# Side-chain changes in an antibody Fv against an SCP domain-containing protein

The target was an SCP domain-containing protein from Planctomycetia.

Target sequence: MSPCALVSLLLPCTVLSLPTPADEDTQFYLRLTEMEIVRCTNEERIRYGLSPLKVDLQLVESARDHGSWMAGRQTLQHTSAMVGENIAMGQATAAEAVRDWMNSPGHRANILNGTYTRIGVAAYVAPNGTIYWCQQFLY

Starting Fv, numbered sequentially along each chain: VH: EVKLQESGGGLVQPGGSMKLSCVASGFDISDLWLSWVRQSPEKGLEWVAEILTEFDNYATHYAESVKGKFIISRDDSKSRLYLQMNSLRAEDTGIYYCVLLDKDKPEDNYWGQGTSVTVSS VL: DIQLTQSPAFMAASPGEKVTITCSVSSSKVRYALHWYQQKSETSPKPWIYGASNLASGVPVRFSGSGSGTSYSLTISSMEAEDAATYYCQQLYSLPRTFGGGTKLEIK

A model of the two together, with the target as the first chain:
């Protein structure tokens, strides 16, 4: 089992301590679940010899807009934005979502795409309790 | 170098139909977003329609002005893109460009030379 | 719909002058999907700048792109005669895809 999956299951409700200034900016902007999507995704990329993706704040806003739209409509559908994108619904944790993407050839190709340098992520709970997951990629 | 060639344009009466074709000779288009863009003196450049890839379930999107009238399609085995245009009106007049879009390499956004469509009585 | 407003609609510049063309956008989310095209008379548009700031292949380094939020610019550091053309901005962030009205640039 990857370290990603274990960390997602062990996340507490307690307030996290503040990190260094660069980590602070990323951590304050990203929710804990979103940080886990990024961490799990980059762990896979590093395993395959790729550089980790950098969080792009504008792409995070794009992923959040789309993720909230999917959850609000209870619809699994790709964004209209011209980005690389993986979406999913129903997984309970970020680690599960990333694992499922890695086990799907088209989704895996996005995570392991060497032309991407940037990532934006989101997760939202729909009214029926289903979690919608979104990651977007850019060059 | 990617070479795109549009065809099928010409003169058509209002209410008529016309089918545009675009071929990307010697180039695999299966991973590209495909679109049509038109240009006229009155409206400038106007996005018309797009069709996405197999990964995207071949989703199609249309400008509101052509929704229900135009049908975009692709044949990846022949490296071709099509635009069926129905119920044509004078405002559909313009030069129609075939455009290939690579979201992974945006510098590979390639335009054809265009085909002229004139809707006139 | 995301509106793109280019200014100026027309300008002329002498060789060696700095040229700045602006694209104002009604959404702050477009930067990575904001593109510029160059179109010369009787030809199709050519990709020129992509993702607001990256030069397309073959574009002279005197061109640059910048901007964020709702304001973007195409800049020519030193105008040359071959730069005379119409420049368009486009957003590919949301549907419908939209273009600016164009800026026609002439050489004095």
């Amino acid at each position: 089992m990857s370290p990603c999956a274990l960390v997602s299951l062990l996340l507490p409700c307690t307030v996290l301590s503040l990190p260094t200034p660069a980590d602070e900016d990323t951590q304050f902007y990203l929710r804990l679940t979103e940080m886990e999507i990024v961490r799990c995704t980059n762990e896979e990329r590093i395993r395959y010899g790729l550089s980790p993706l950098k969080v792009d704040l504008q792409l995070v806003e794009s992923a959040r807009d789309h993720g909230s739209w999917m959850a609000g409509r209870q619809t699994l559908q790709h964004t209209s934005a011209m980005v690389g994108e993986n979406i999913a619904m129903g997984q309970a944790t970020a680690a599960e979502a990333v694992r499922d993407w890695m086990n799907s050839p088209g989704h895996r190709a996005n995570i392991l795409n060497g032309t991407y340098t940037r990532i934006g992520v989101a997760a939202y709970v729909a009214p029926n309790g289903t979690i919608y997951w979104c990651q977007q990629f850019l060059y | 170098e990617v070479k795109l060639q549009e065809s099928g344009g010409g003169l058509v009466q209002p209410g008529g139909s016309m089918k545009l074709s675009c071929v990307a000779s010697g180039f695999d288009i299966s991973d590209l977003w495909l679109s049509w863009v038109r240009q006229s003196p009155e409206k400038g450049l106007e996005w018309v329609a797009e069709i996405l890839t197999e990964f995207d379930n071949y989703a199609t999107h249309y400008a509101e002005s052509v929704k229900g009238k135009f049908i975009i399609s692709r044949d990846d085995s022949k490296s071709r893109l099509y635009l069926q245009m129905n119920s044509l009106r004078a405002e559909d007049t313009g030069i129609y460009y075939c455009v290939l879009l690579d979201k992974d390499k945006p510098e590979d956004n390639y335009w054809g030379q265009g085909t002229s469509v004139t809707v006139s009585s | 719909d995301i509106q793109l407003t280019q200014s100026p609609a027309f300008m002329a510049a002498s060789p060696g002058e700095k040229v700045t063309i602006t694209c104002s956008v009604s959404s702050s989310k477009v930067r990575y999907a904001l593109h510029w095209y160059q179109q010369k008379s009787e030809t199709s548009p050519k990709p020129w700048i992509y993702g607001a700031s990256n030069l397309a292949s073959g574009v002279p380094v005197r061109f640059s792109g910048s901007g964020s939020g709702t304001s973007y610019s195409l800049t020519i550091s030193s105008m040359e005669a071959e730069d005379a053309a119409t420049y368009y901005c486009q957003q590919l962030y949301s549907l419908p895809r939209t273009f600016g009205g164009g800026t026609k640039l002439e050489i004095k």

No experimental measurements were used, so all structures and effects on binding are computational predictions.

## Round 1: VH Leu101 to Arg

With VH Leu101 changed to Arg in CDR-H3, the Fv was predicted to bind far worse than the starting design, which served as the reference. The leucine had rested against target Met82, and the variant could not be placed reliably on the target. A long, charged side chain probably suited this nonpolar contact poorly.

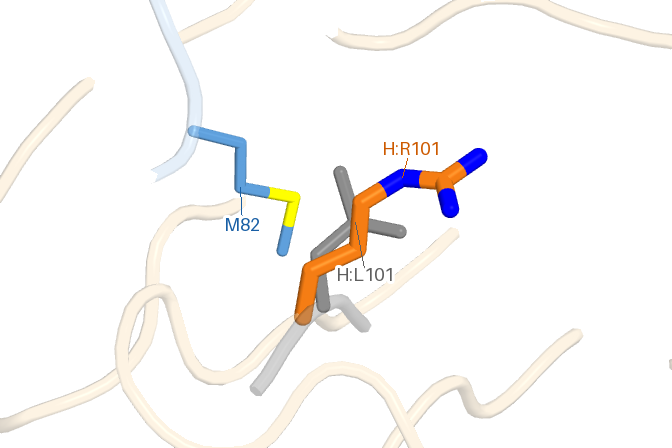
VH Leu101 to Arg beside target Met82, overlaid on the reference pose, with the old side chain gray, the new one orange and target residues blue. Each close-up shows one of several predicted models, with close polar atoms joined by dashes; the text goes by what most predictions agree on, which may be fewer bonds.

## Round 2: VL Ser94 to Phe

Changing VL Ser94 to Phe in CDR-L3 gave a design predicted to bind better, and it became the reference. The serine had only grazed target Ser80, and the phenylalanine made no lasting contact. Neighbouring VL Tyr93 gained a hydrogen bond to target Ser62 and lost a backbone one to Ala81, so the benefit may have come indirectly, through the loop's position.

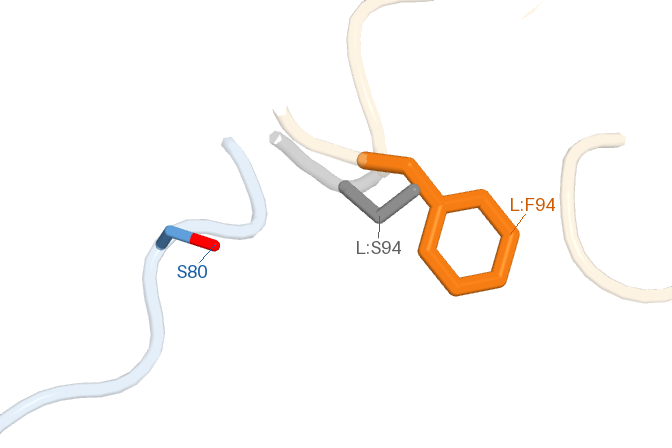
VL Ser94 to Phe, with target Ser80.

## Round 3: VL Gly51 to Met

The change of VL Gly51 to Met in CDR-L2 was predicted to make binding far worse. The glycine backbone had hydrogen-bonded to Tyr139, the target's last residue, whereas the variant had no dependable binding pose. Such a close approach may have left little room for a side chain.

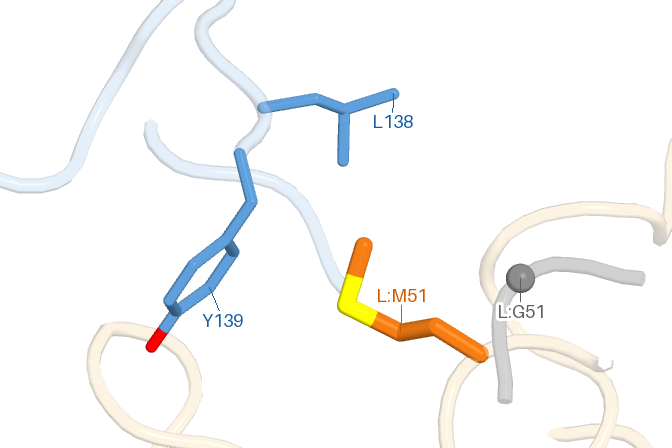
VL Gly51 to Met, with target Leu138 and Tyr139.

## Round 4: VH Asp104 to Met

A variant carrying Met in place of VH Asp104 in CDR-H3 was predicted to bind worse. Methionine still lay against target Tyr116 but lacked the aspartate's hydrogen bonds to that residue and Asn113. Elsewhere, VL Arg31 gained a salt bridge to target Glu61, and VL Tyr32 lost a backbone hydrogen bond to target Tyr139. Packing alone apparently could not replace a good hydrogen-bond acceptor.

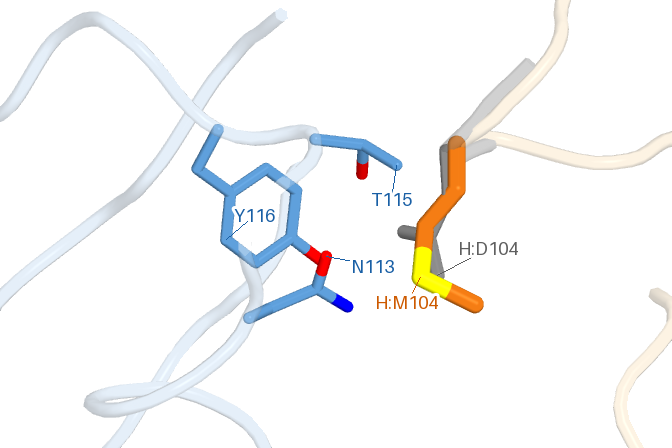
VH Asp104 to Met, with target Asn113, Thr115 and Tyr116.

## Round 5: VH Pro106 to Lys

When VH Pro106 in CDR-H3 became Lys, predicted binding was far worse. The proline had sat against target Tyr139, and no trustworthy complex emerged without it. Proline offers a compact nonpolar surface and restrains the backbone, and losing either property could have mattered.

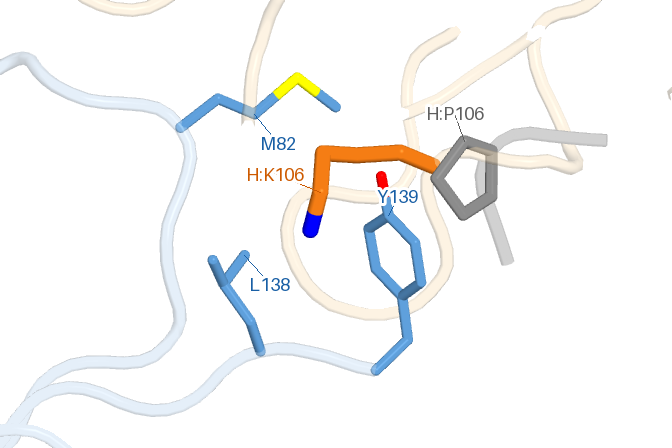
VH Pro106 to Lys, overlaid on the reference pose, with target Met82, Leu138 and Tyr139.

## Round 6: VL Tyr50 to Leu

The framework change VL Tyr50 to Leu yielded an Fv predicted to bind far worse. The tyrosine had also leaned on target Tyr139, and the variant's placement was uncertain. Although hydrophobic, leucine probably lacked the reach and flat face of the ring.

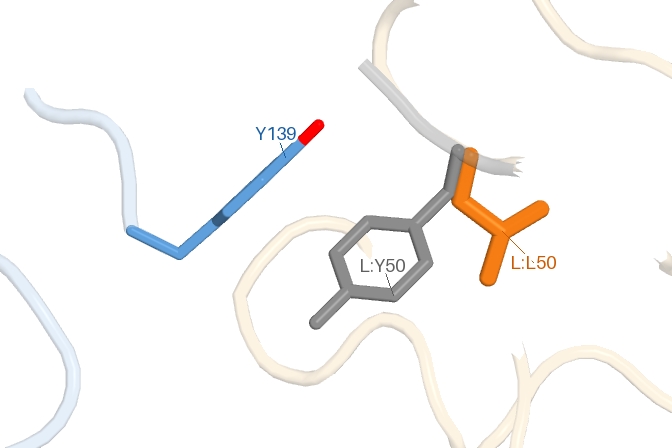
VL Tyr50 to Leu, overlaid on the reference pose, with target Tyr139.

## Round 7: VL Gly51 to Phe

Replacing VL Gly51 with Phe was predicted to leave binding far worse. As with methionine, no reliable pose took the place of the one in which glycine hydrogen-bonded to target Tyr139. That a flexible chain and a rigid ring both failed suggested a need for glycine's small size or backbone freedom.

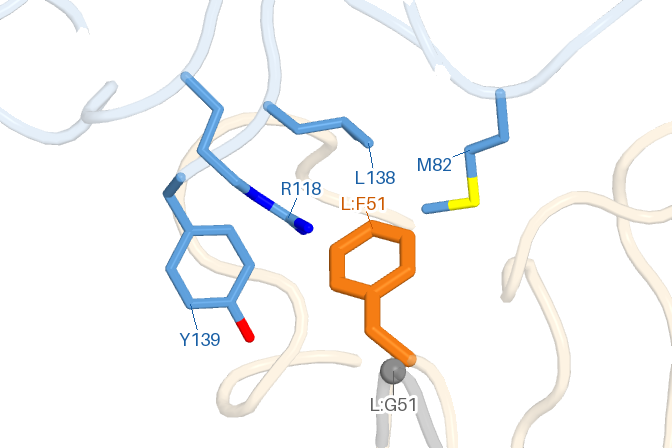
VL Gly51 to Phe, with target Met82, Arg118, Leu138 and Tyr139.

## Round 8: VH Phe55 to Ile

With Ile substituted for VH Phe55 in CDR-H2, the design was predicted to bind far worse. The ring had covered target His78, Gly106 and His107, but isoleucine reached only His78. VH Lys103 also left target Gly84, and hydrogen bonds from VH Asp104 to target Asn113 and VL Tyr32 to target Tyr139 disappeared. The shorter, branched side chain seemed unable to span the patch, perhaps unsettling the wider interface.

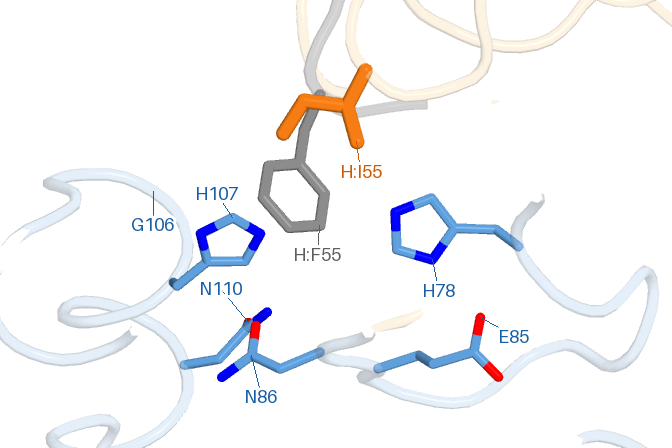
VH Phe55 to Ile, with target His78, Gly106, His107 and nearby residues.

## Round 9: VH Leu52 to Arg

The Fv in which VH Leu52 of CDR-H2 became Arg was predicted to bind far better and was adopted as the reference. Leucine had made no persistent contact, whereas arginine hydrogen-bonded to the backbone of target Thr79. Its length and hydrogen-bond donors probably suited the carbonyl oxygens of this loop.

Other contacts shifted too and may have contributed. VL Arg31 formed salt bridges with target Glu61 and Asp65, while VL Tyr93 withdrew from target Ser62 and VL Tyr32 lost its backbone hydrogen bond to target Tyr139.

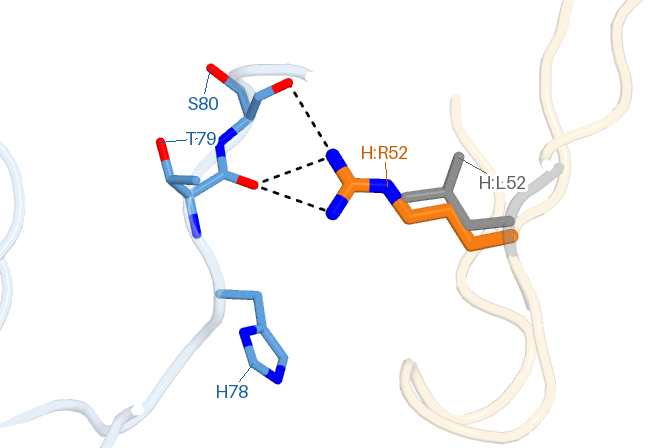
VH Leu52 to Arg, with target His78, Thr79 and Ser80.

## Round 10: VL Tyr32 to Phe

Changing VL Tyr32 to Phe in CDR-L1 was predicted to make binding better, and this design became the reference. The ring kept its contacts with target Leu59, Ser62, Val83 and Leu138 and added Gln58. Removing the hydroxyl cost a hydrogen bond to target Ser62, but VL Tyr93 took up that role, while VL Arg31 lost its salt bridge to target Asp65. This largely nonpolar site appeared to favor a plain ring.

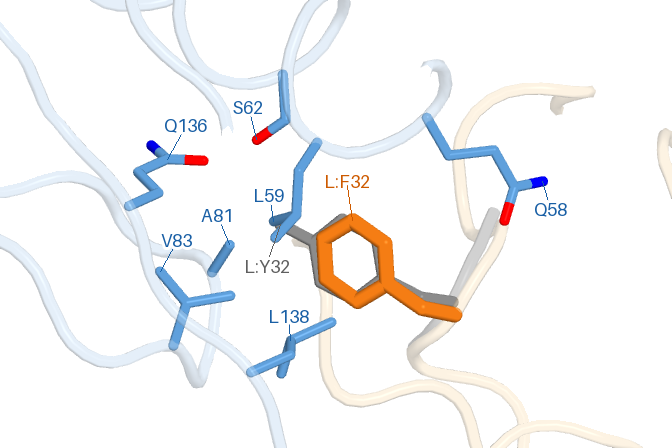
VL Tyr32 to Phe, with target Gln58, Leu59, Ser62, Val83 and Leu138 among the residues drawn.

## Round 11: VL Arg31 to Tyr

After VL Arg31 in CDR-L1 was changed to Tyr, the Fv was predicted to bind about as well as the reference, which was retained. Arginine had by then rested only on target Gln58; tyrosine added Glu61, Ser62 and a hydrogen bond to Asp65. VL Lys29 also packed against target Asp65, but VL Phe32 left target Gln58 and VH Asp56 lost a hydrogen bond to target His78. Gains and losses may have cancelled.

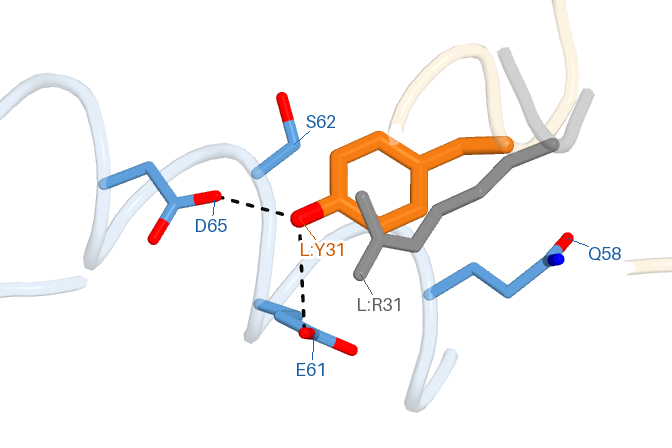
VL Arg31 to Tyr, with target Gln58, Glu61, Ser62 and Asp65.

## Round 12: VH Asp56 to Asn

The change of VH Asp56 to Asn in CDR-H2 left predicted binding essentially unchanged, and it was not kept. Aspartate had touched and hydrogen-bonded to target His78, which asparagine merely brushed. VH Arg52 also lost a hydrogen bond it had been making to the backbone of target Ser80. Neither bond appeared essential.

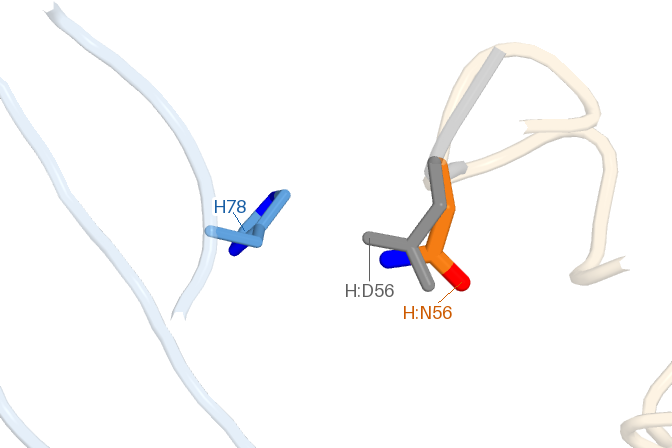
VH Asp56 to Asn, with target His78.

## Round 13: VH Phe55 to Gln

Glutamine in place of VH Phe55 gave a variant predicted to bind worse. Firm packing against target His78, Gly106 and His107 gave way to glancing contacts with Asn86, Gly106, His107 and Asn110. Together with the isoleucine result, this suggested that the site needed a broad aromatic face.

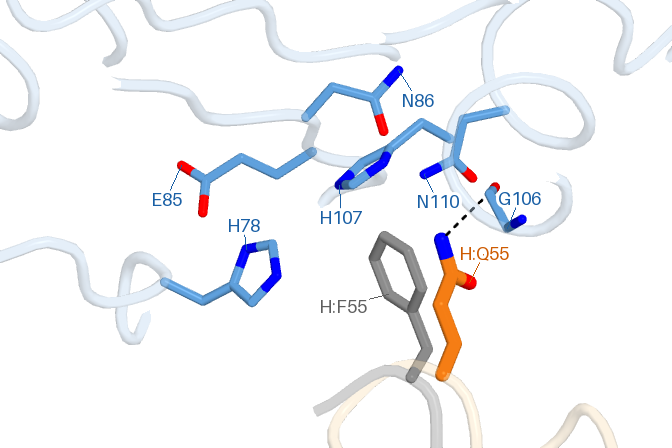
VH Phe55 to Gln, with target His78, Asn86, Gly106, His107 and Asn110 among the residues drawn.

## Round 14: VL Arg97 to Ser

Shortening VL Arg97 to Ser in CDR-L3 produced an Fv predicted to bind far worse. Arginine had hydrogen-bonded to the backbone of target Ser80, which serine was probably too short to reach. The bond between VH Asp56 and target His78 also vanished, but earlier rounds had tolerated that loss, pointing to the arginine itself as the larger factor.

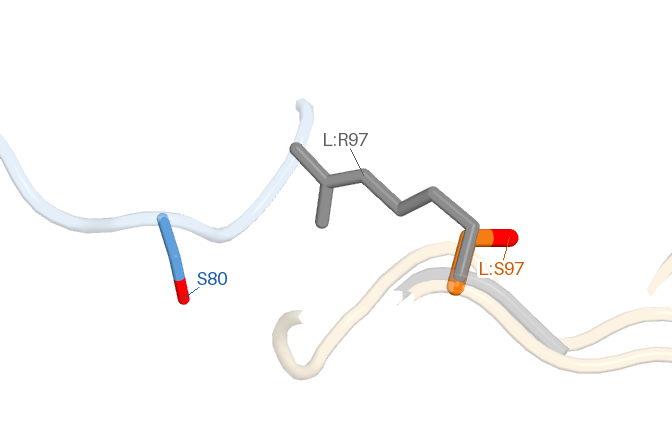
VL Arg97 to Ser, with target Ser80.

## Round 15: VL His35 to Tyr

With VL His35 changed to Tyr in CDR-L1, the design was predicted to bind much like the reference and was set aside. Histidine had no stable target contact, and tyrosine only skimmed target Met82, probably too lightly to matter.

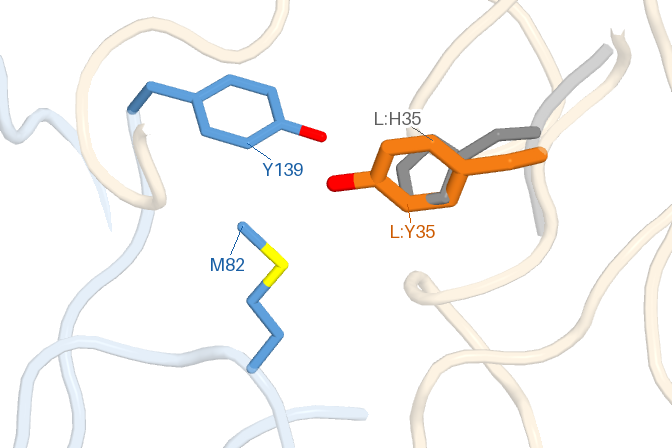
VL His35 to Tyr, with target Met82 and Tyr139.

## Round 16: VL Phe32 to Val

The VL Phe32 to Val variant was predicted to bind worse. Valine retained target Leu138 but lost Gln58, Leu59, Ser62 and Val83. Since both tyrosine and phenylalanine had bridged the target's helix and strands here, the site seemed to require size as well as hydrophobicity.

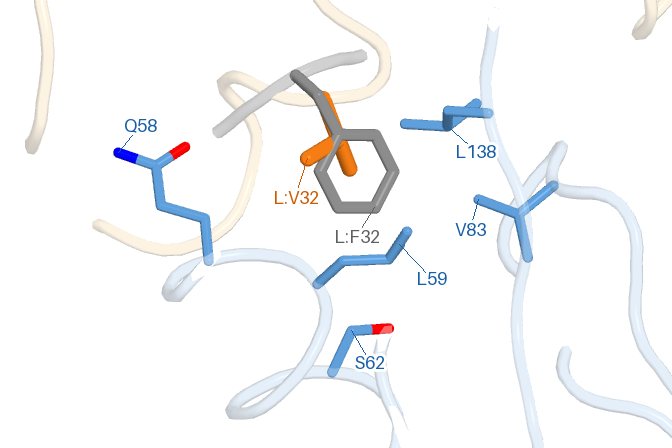
VL Phe32 to Val, with target Gln58, Leu59, Ser62, Val83 and Leu138.

## Round 17: VH Arg52 to His

Exchanging VH Arg52 for His was predicted to make binding worse. The hydrogen bonds to the backbone of target Thr79 and Ser80 were lost, and histidine, like the original leucine, made no lasting contact, presumably for lack of reach. VH Trp33 gained contact with target Ala81, but VH Asp56, VH Lys103 and VL Tyr93 lost hydrogen bonds to target His78, Tyr116 and Ser80, respectively.

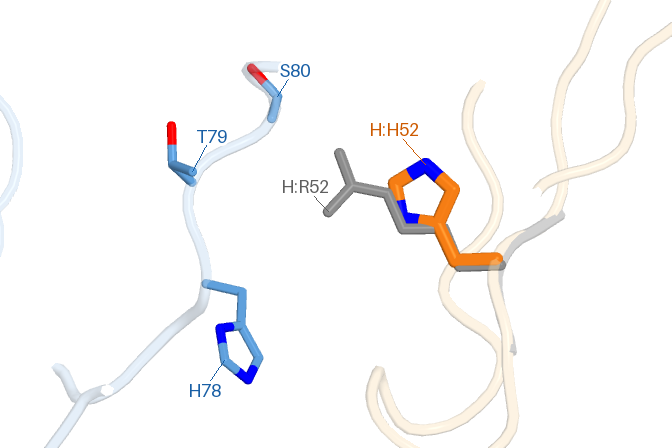
VH Arg52 to His, with target His78, Thr79 and Ser80.

## The final design and the target's preferences

The best design was the reference established in round 10, combining VL Ser94 to Phe, VH Leu52 to Arg and VL Tyr32 to Phe. It was predicted to bind far better than the starting Fv, with a confidently modelled interface.

Final sequence: VH: EVKLQESGGGLVQPGGSMKLSCVASGFDISDLWLSWVRQSPEKGLEWVAEIRTEFDNYATHYAESVKGKFIISRDDSKSRLYLQMNSLRAEDTGIYYCVLLDKDKPEDNYWGQGTSVTVSS VL: DIQLTQSPAFMAASPGEKVTITCSVSSSKVRFALHWYQQKSETSPKPWIYGASNLASGVPVRFSGSGSGTSYSLTISSMEAEDAATYYCQQLYFLPRTFGGGTKLEIK

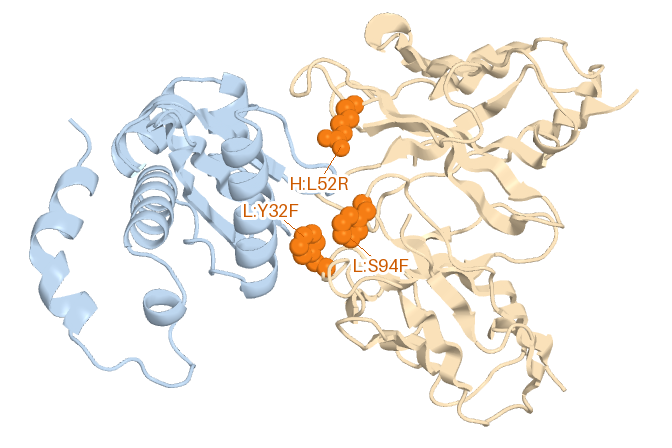
The final complex, with the target pale blue, the Fv pale orange and side chains that differ from the start as orange spheres.

The predictions favored long hydrogen-bond donors, the arginines at VH 52 and VL 97, against the backbone of target Thr79 and Ser80. Adjacent target Met82, contacted by VH Trp33, Leu101 and Lys103 and by VL Leu92, was better served by leucine than by arginine at VH 101. Phenylalanine was preferred at VH 55, over target His78, Gly106 and His107, and at VL 32, over target Leu59, Val83 and Leu138. It also helped at VL 94, though without a steady contact to explain why.

Around target Tyr139, the predictions favored keeping VH Pro106, VL Tyr50 and VL Gly51, while target Asn113 and Tyr116 called for an acceptor such as VH Asp104. The single alternatives tried at VL 31, VL 35 and VH 56 made little difference. The changes to avoid were those that replaced the contacting rings with smaller side chains, shortened the arginines at VH 52 or VL 97, made VH 104 nonpolar, added bulk at VL 51, or placed a positive charge at VH 101 or VH 106.